A methionine on a helix of the target, an SCP2 sterol-binding domain-containing protein from a Chloroflexota bacterium, is the landmark of this site. The starting nanobody meets it with both CDR1 and framework residues.

Target sequence: MAPHRSQAHHKNKENPMPEAKEVFSEIENRIKSKPEKAAGLNATYQFDLTGESWTLKIADGAATVSPGAAQSPNTTLIASTDDWMNIATGKLNPVQAFMQQKLKVKGDMGLAMKLQGLLQ

Starting nanobody: QVQLQESGGGLVQAGGSLRLSCAASGNFSDDVTEGWYRQAPGKEREFVAGIMEDGATVYADSVKGRFTISRDNAKNTVYLQMNSLKPEDTAVYYCAVLELPKDPGSGQKFYWGQGTQVTVSS

That methionine is target M99, with each chain numbered sequentially rather than by an antibody scheme. Binder T33, Y37 and F47 gather around it, CDR2 lies against target V95, Q96 and M113, and CDR3 covers target F98 and the stretch leading to M109. All structures and binding effects described here are computed, not measured. Each trial makes replacements in the reference, the best nanobody so far.

## Trial 1: L100R

L100, in CDR3, rests against target F98 and M109. With L100R the design scores below the starting reference. No reliable binding arrangement emerges, but a charged group is probably ill suited to these nonpolar neighbours.

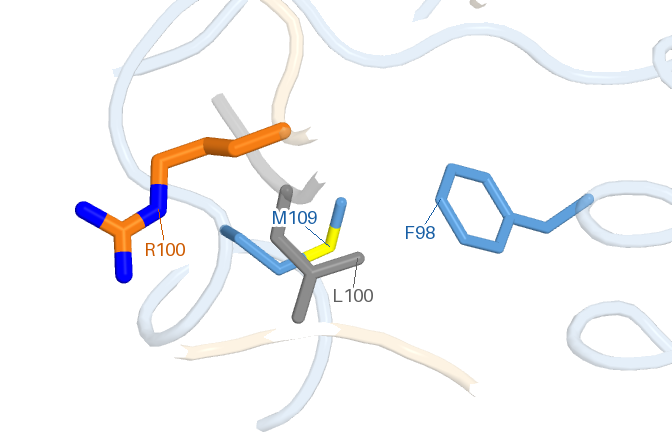
L100R near target F98 and M109, with the old side chain gray, the new one orange and target residues blue. Each close-up shows one of several predicted models, with close polar atoms joined by dashes; a bond that most other predictions lack is treated as absent in the text.

## Trial 2: Q108Y/F110W

In CDR3, Q108 contacts target F98 and K104, and F110 contacts target Q101. Q108Y/F110W scores above the reference and takes its place.

The nanobody shifts, setting Y108 against target F98 and M109, and W110 against target M99. Binder L100, P101 and P104 gain packing with target M113, M109 and L111, respectively, while Y37, F47 and M52 lose it with target M99, Q96 and M113. The larger aromatic groups plausibly cover the hydrophobic surface better, though neither can be credited alone.

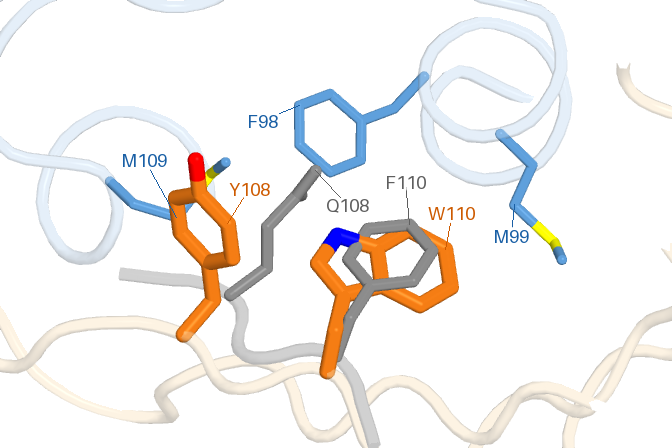
Q108Y/F110W with target F98, M99 and M109, the old binder laid onto the new pose.

## Trial 3: D103L

D103L replaces a CDR3 aspartate that only grazes target G110. It scores below the reference, and its placement is uncertain. The contacts offer little explanation; leucine may simply have nothing to bury itself against here.

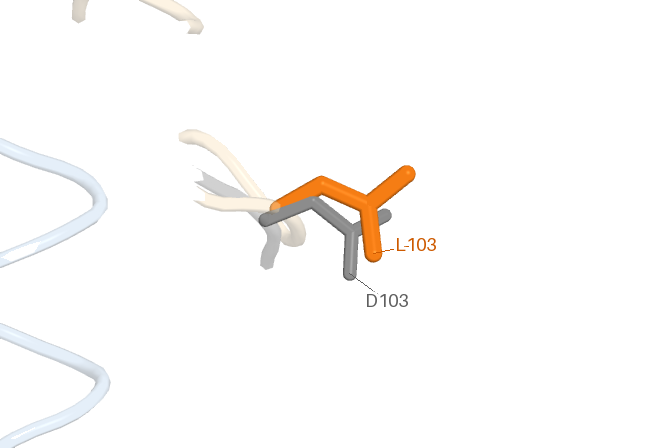
D103L, with no target residue close enough to be drawn.

## Trial 4: P101Y/S106N

P101 nestles against target M109, G110 and M113, while S106, also in CDR3, brushes target D108, M109 and G110. The pair P101Y/S106N scores below the reference.

Y101 keeps only a light touch on target M113, and N106 on target G110. Binder W110 gains target F98, but G105 loses its backbone hydrogen bond to target D108. Losing the compact proline may loosen the loop, although the two effects cannot be separated.

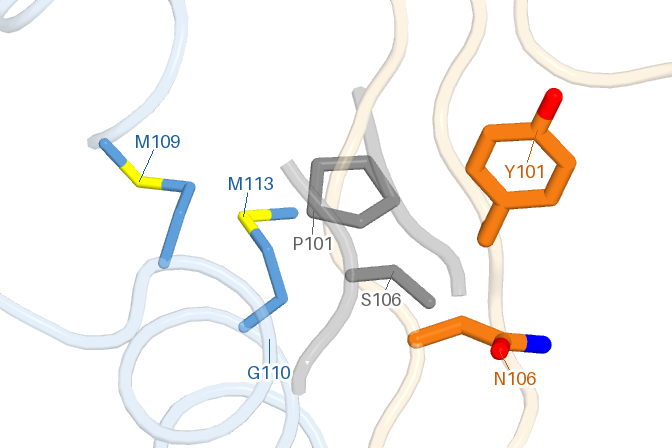
P101Y/S106N beside target M109, G110 and M113.

## Trial 5: L100M/Y108M

L100 now lies on target V95 and M113, and Y108 on target F98 and M109. Replacing both with methionine gives a design that scores below the reference and cannot be placed with confidence. Since methionine is also nonpolar, shape or rigidity probably matters at one or both positions.

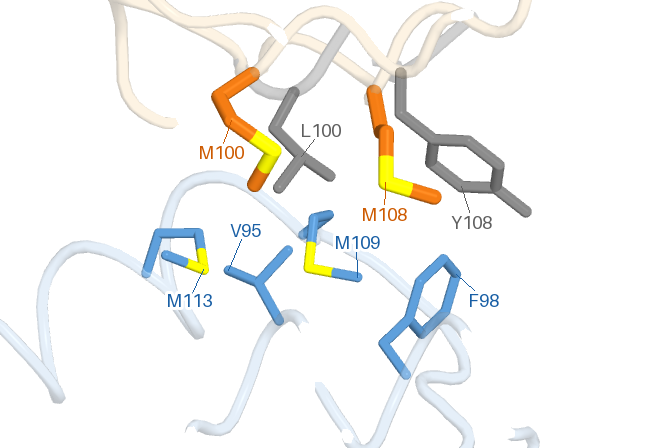
L100M/Y108M among target V95, F98, M109 and M113.

## Trial 6: M52L

M52, in CDR2, contacts target V95 and Q96. M52L scores above the reference and is carried forward. The leucine sits instead against target N93, in the loop just before the helix. Its branched, less flexible side chain may settle more readily at this edge.

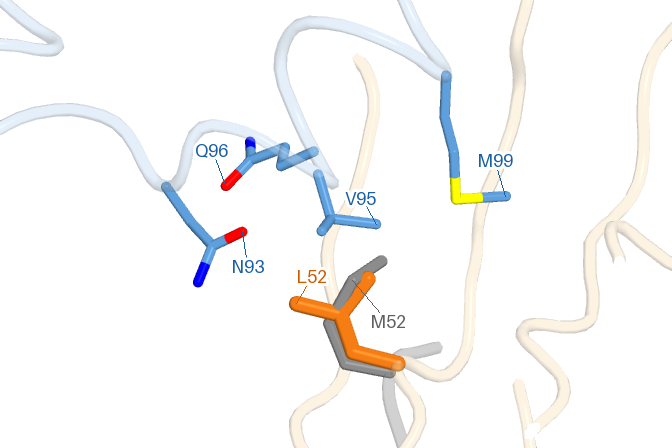
M52L with target N93, V95, Q96 and M99.

## Trial 7: G105S

The backbone of G105, in CDR3, forms a hydrogen bond to target D108. The G105S design scores far below the reference.

Serine makes no lasting contact, binder P101 comes away from target M109 and G110, and P104 leaves target L111. Glycine allows backbone angles that other residues resist, so the loop probably depends on it to lie against the target.

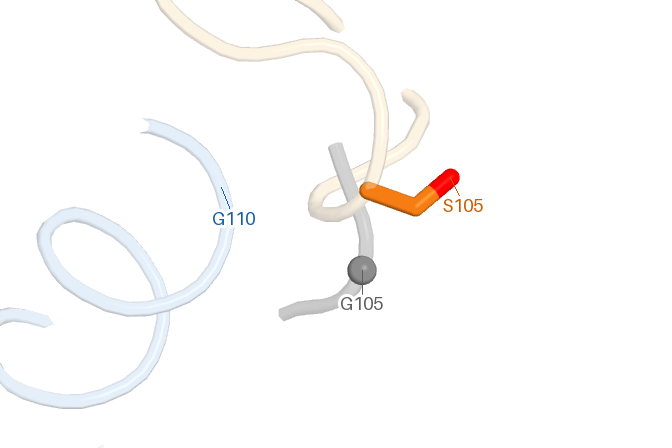
G105S near target G110, the old binder laid onto the new pose.

## Trial 8: L98N

Near the base of CDR3, binder L98 leans on target F98. L98N scores far below the reference, leaving no dependable model of the complex. Asparagine is close to leucine in size, which suggests that its polar amide is a poor partner for the phenyl ring.

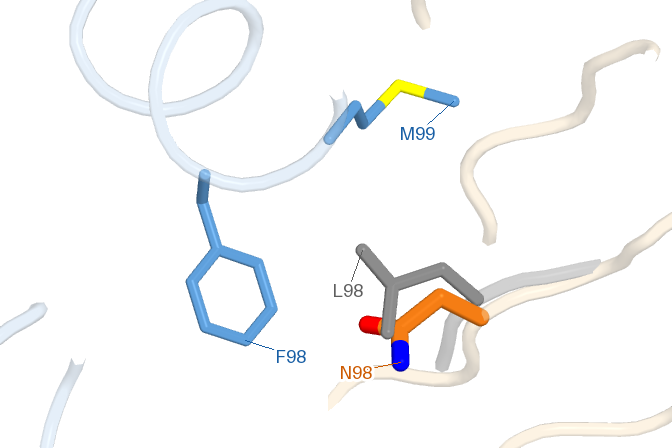
L98N with target F98 and M99, the variant laid onto the earlier design's pose.

## Trial 9: P101L/D103G

P101L/D103G replaces the proline lying on target M109, G110 and M113, and the aspartate that skims target G110. The result scores far below the reference, with its contacts unresolved. Both replacements free the backbone, so the loop may lose a shape that suits the site.

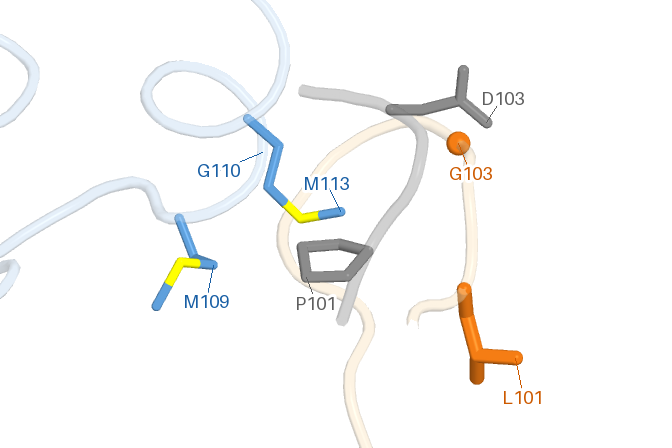
P101L/D103G beside target M109, G110 and M113.

## Trial 10: V58H/S106V/Y108W

V58, in CDR2, touches target Q96. In this reference S106 shares a backbone hydrogen bond with target G110, and Y108 covers target F98 and M109. Together, the three replacements score far below the reference. No pose is trustworthy; crowding by the larger rings or strain from the branched valine is possible, but no single cause is isolated.

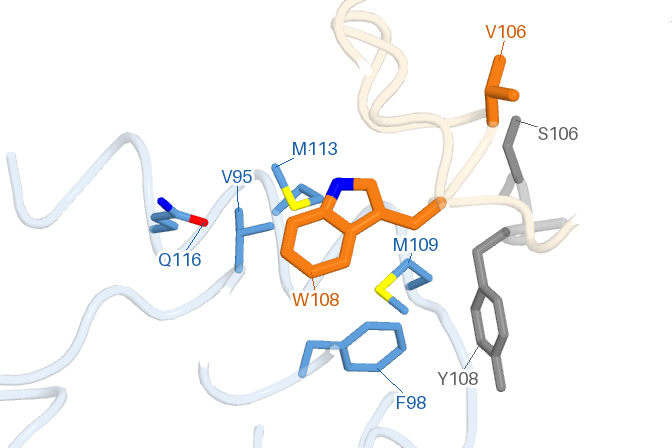
S106V and Y108W with target V95, F98, M109, M113 and Q116.

## Trial 11: S106K

S106K alters the CDR3 serine whose main chain bonds to that of target G110. It scores above the reference and is kept. Lysine makes the same bond, so the contacts do not explain the gain. A longer-range attraction to target D108 is conceivable.

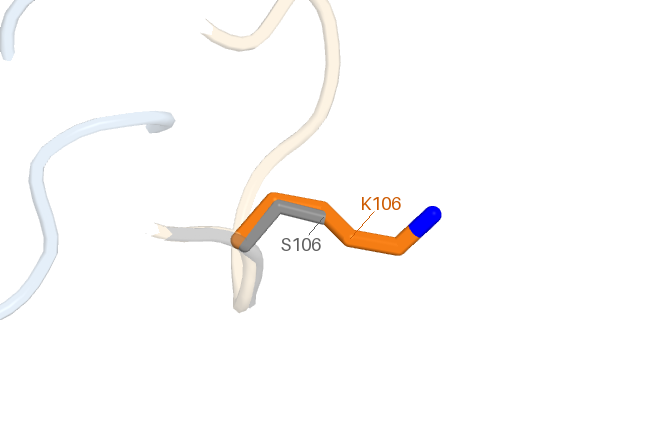
S106K, with no target residue near enough to be drawn.

## Trial 12: L98N/G107V

Binder L98 contacts target F98, and G107, further along CDR3, lightly touches target M109. L98N/G107V scores far below the reference and yields no convincing placement. L98N was already costly alone, so this trial says little about the valine.

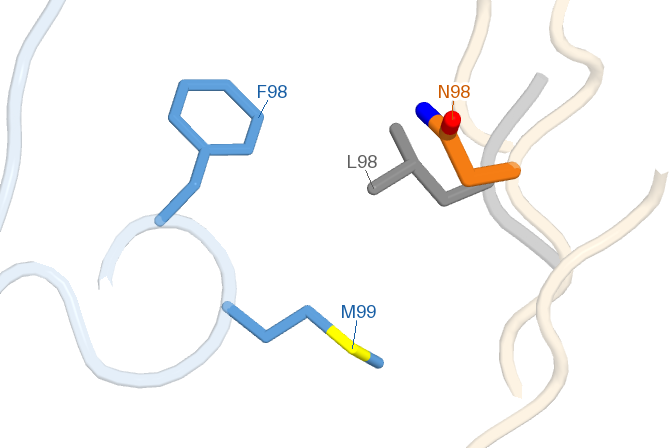
L98N with target F98 and M99, the variant superposed on the earlier design's pose.

## Trial 13: G107V

G107V alone replaces the binder glycine that grazes target M109. This design scores far below the reference, showing that the valine is unfavorable in its own right. Its contacts cannot be assigned reliably, but a branched side chain may crowd or distort the loop.

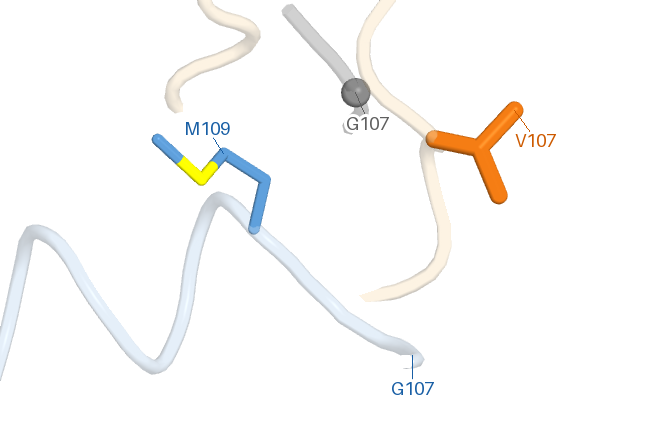
Binder G107V near target G107 and M109.

## Trial 14: L98N/G105S/G107V

In the reference, binder L98 meets target F98, G105 bonds to target D108, and G107 brushes target M109. Combined, their replacements score far below it.

The nanobody moves. N98 still touches target F98, V107 lies on target K106, and S105 just reaches that lysine. Binder Y108 gains packing with target V105 and hydrogen bonds to the backbones of target V105 and G107. However, L100 loses target V95 and M113, and P101 loses target M109. The new bonds apparently cannot make up for the lost hydrophobic fit.

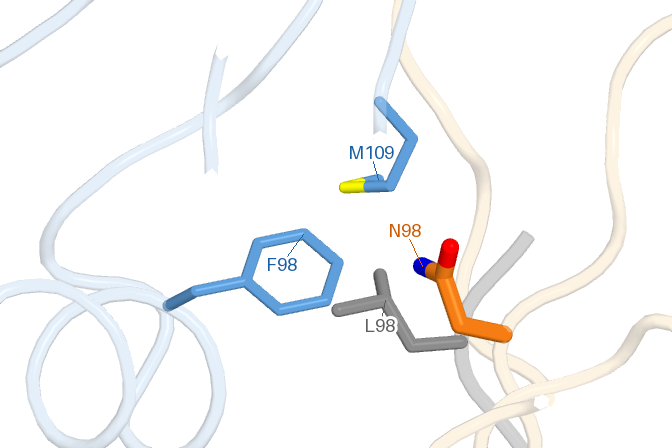
L98N with target F98 and M109, the old binder laid onto the new pose.

## Trial 15: T33A/A56T/P104R

T33, in CDR1, touches target M99; A56, in CDR2, has no steady partner; and P104, in CDR3, lies on target L111 and K114. T33A/A56T/P104R scores above the reference and replaces it.

A33 retains target M99, and T56 still lacks a stable contact. R104 gives up target K114, keeps target L111 and forms a hydrogen bond to the backbone of target N42. Binder L52 also gains target Q96. The arginine's reach is a plausible contributor, but it is not tested alone.

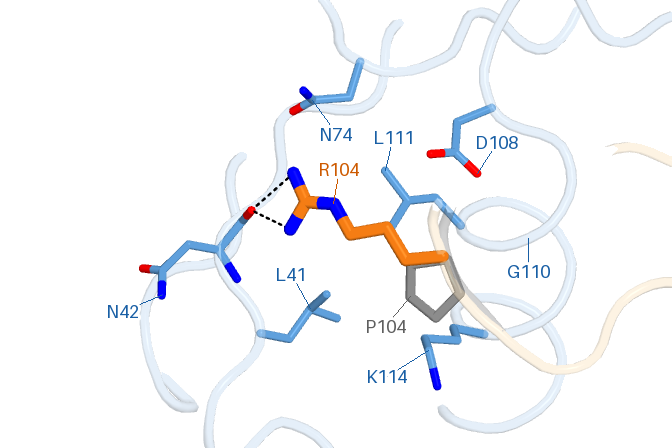
P104R among target L41, N42, N74, D108, G110, L111 and K114.

## What the target favors

The best design carries T33A/M52L/A56T/P104R/S106K/Q108Y/F110W. It scores far above the start, and its interface is predicted with confidence.

Final nanobody: QVQLQESGGGLVQAGGSLRLSCAASGNFSDDVAEGWYRQAPGKEREFVAGILEDGTTVYADSVKGRFTISRDNAKNTVYLQMNSLKPEDTAVYYCAVLELPKDRGKGYKWYWGQGTQVTVSS

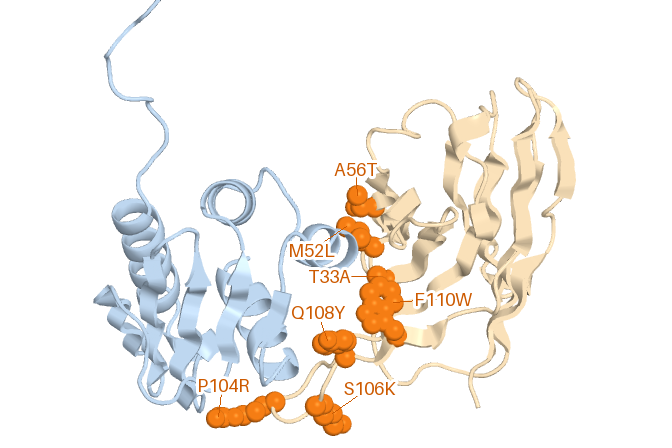
The final complex, with the target pale blue, the binder pale orange and side chains that differ from the start as orange spheres.

The predictions favor a closely fitted nonpolar cover for target V95, F98, M99, M109 and M113. The binder supplies it with leucines at 98 and 100, proline at 101, and the aromatic pair Y108 and W110. Binder A33 and F47 add contacts to target M99, whose backbone accepts a hydrogen bond from Y37, while the aliphatic L52 and V58 line the edge at target N93 and Q96.

Alongside this cover, CDR3 makes backbone hydrogen bonds to target D108 and G110. The favored loop keeps glycines at 105 and 107 and accommodates long basic side chains at 104 and 106. The predictions argue against a polar residue at binder position 98, a charge at 100, leucine at 103, and side chains added to either glycine. Replacements of P101 or Y108 also fare poorly, though they are tried only in combination.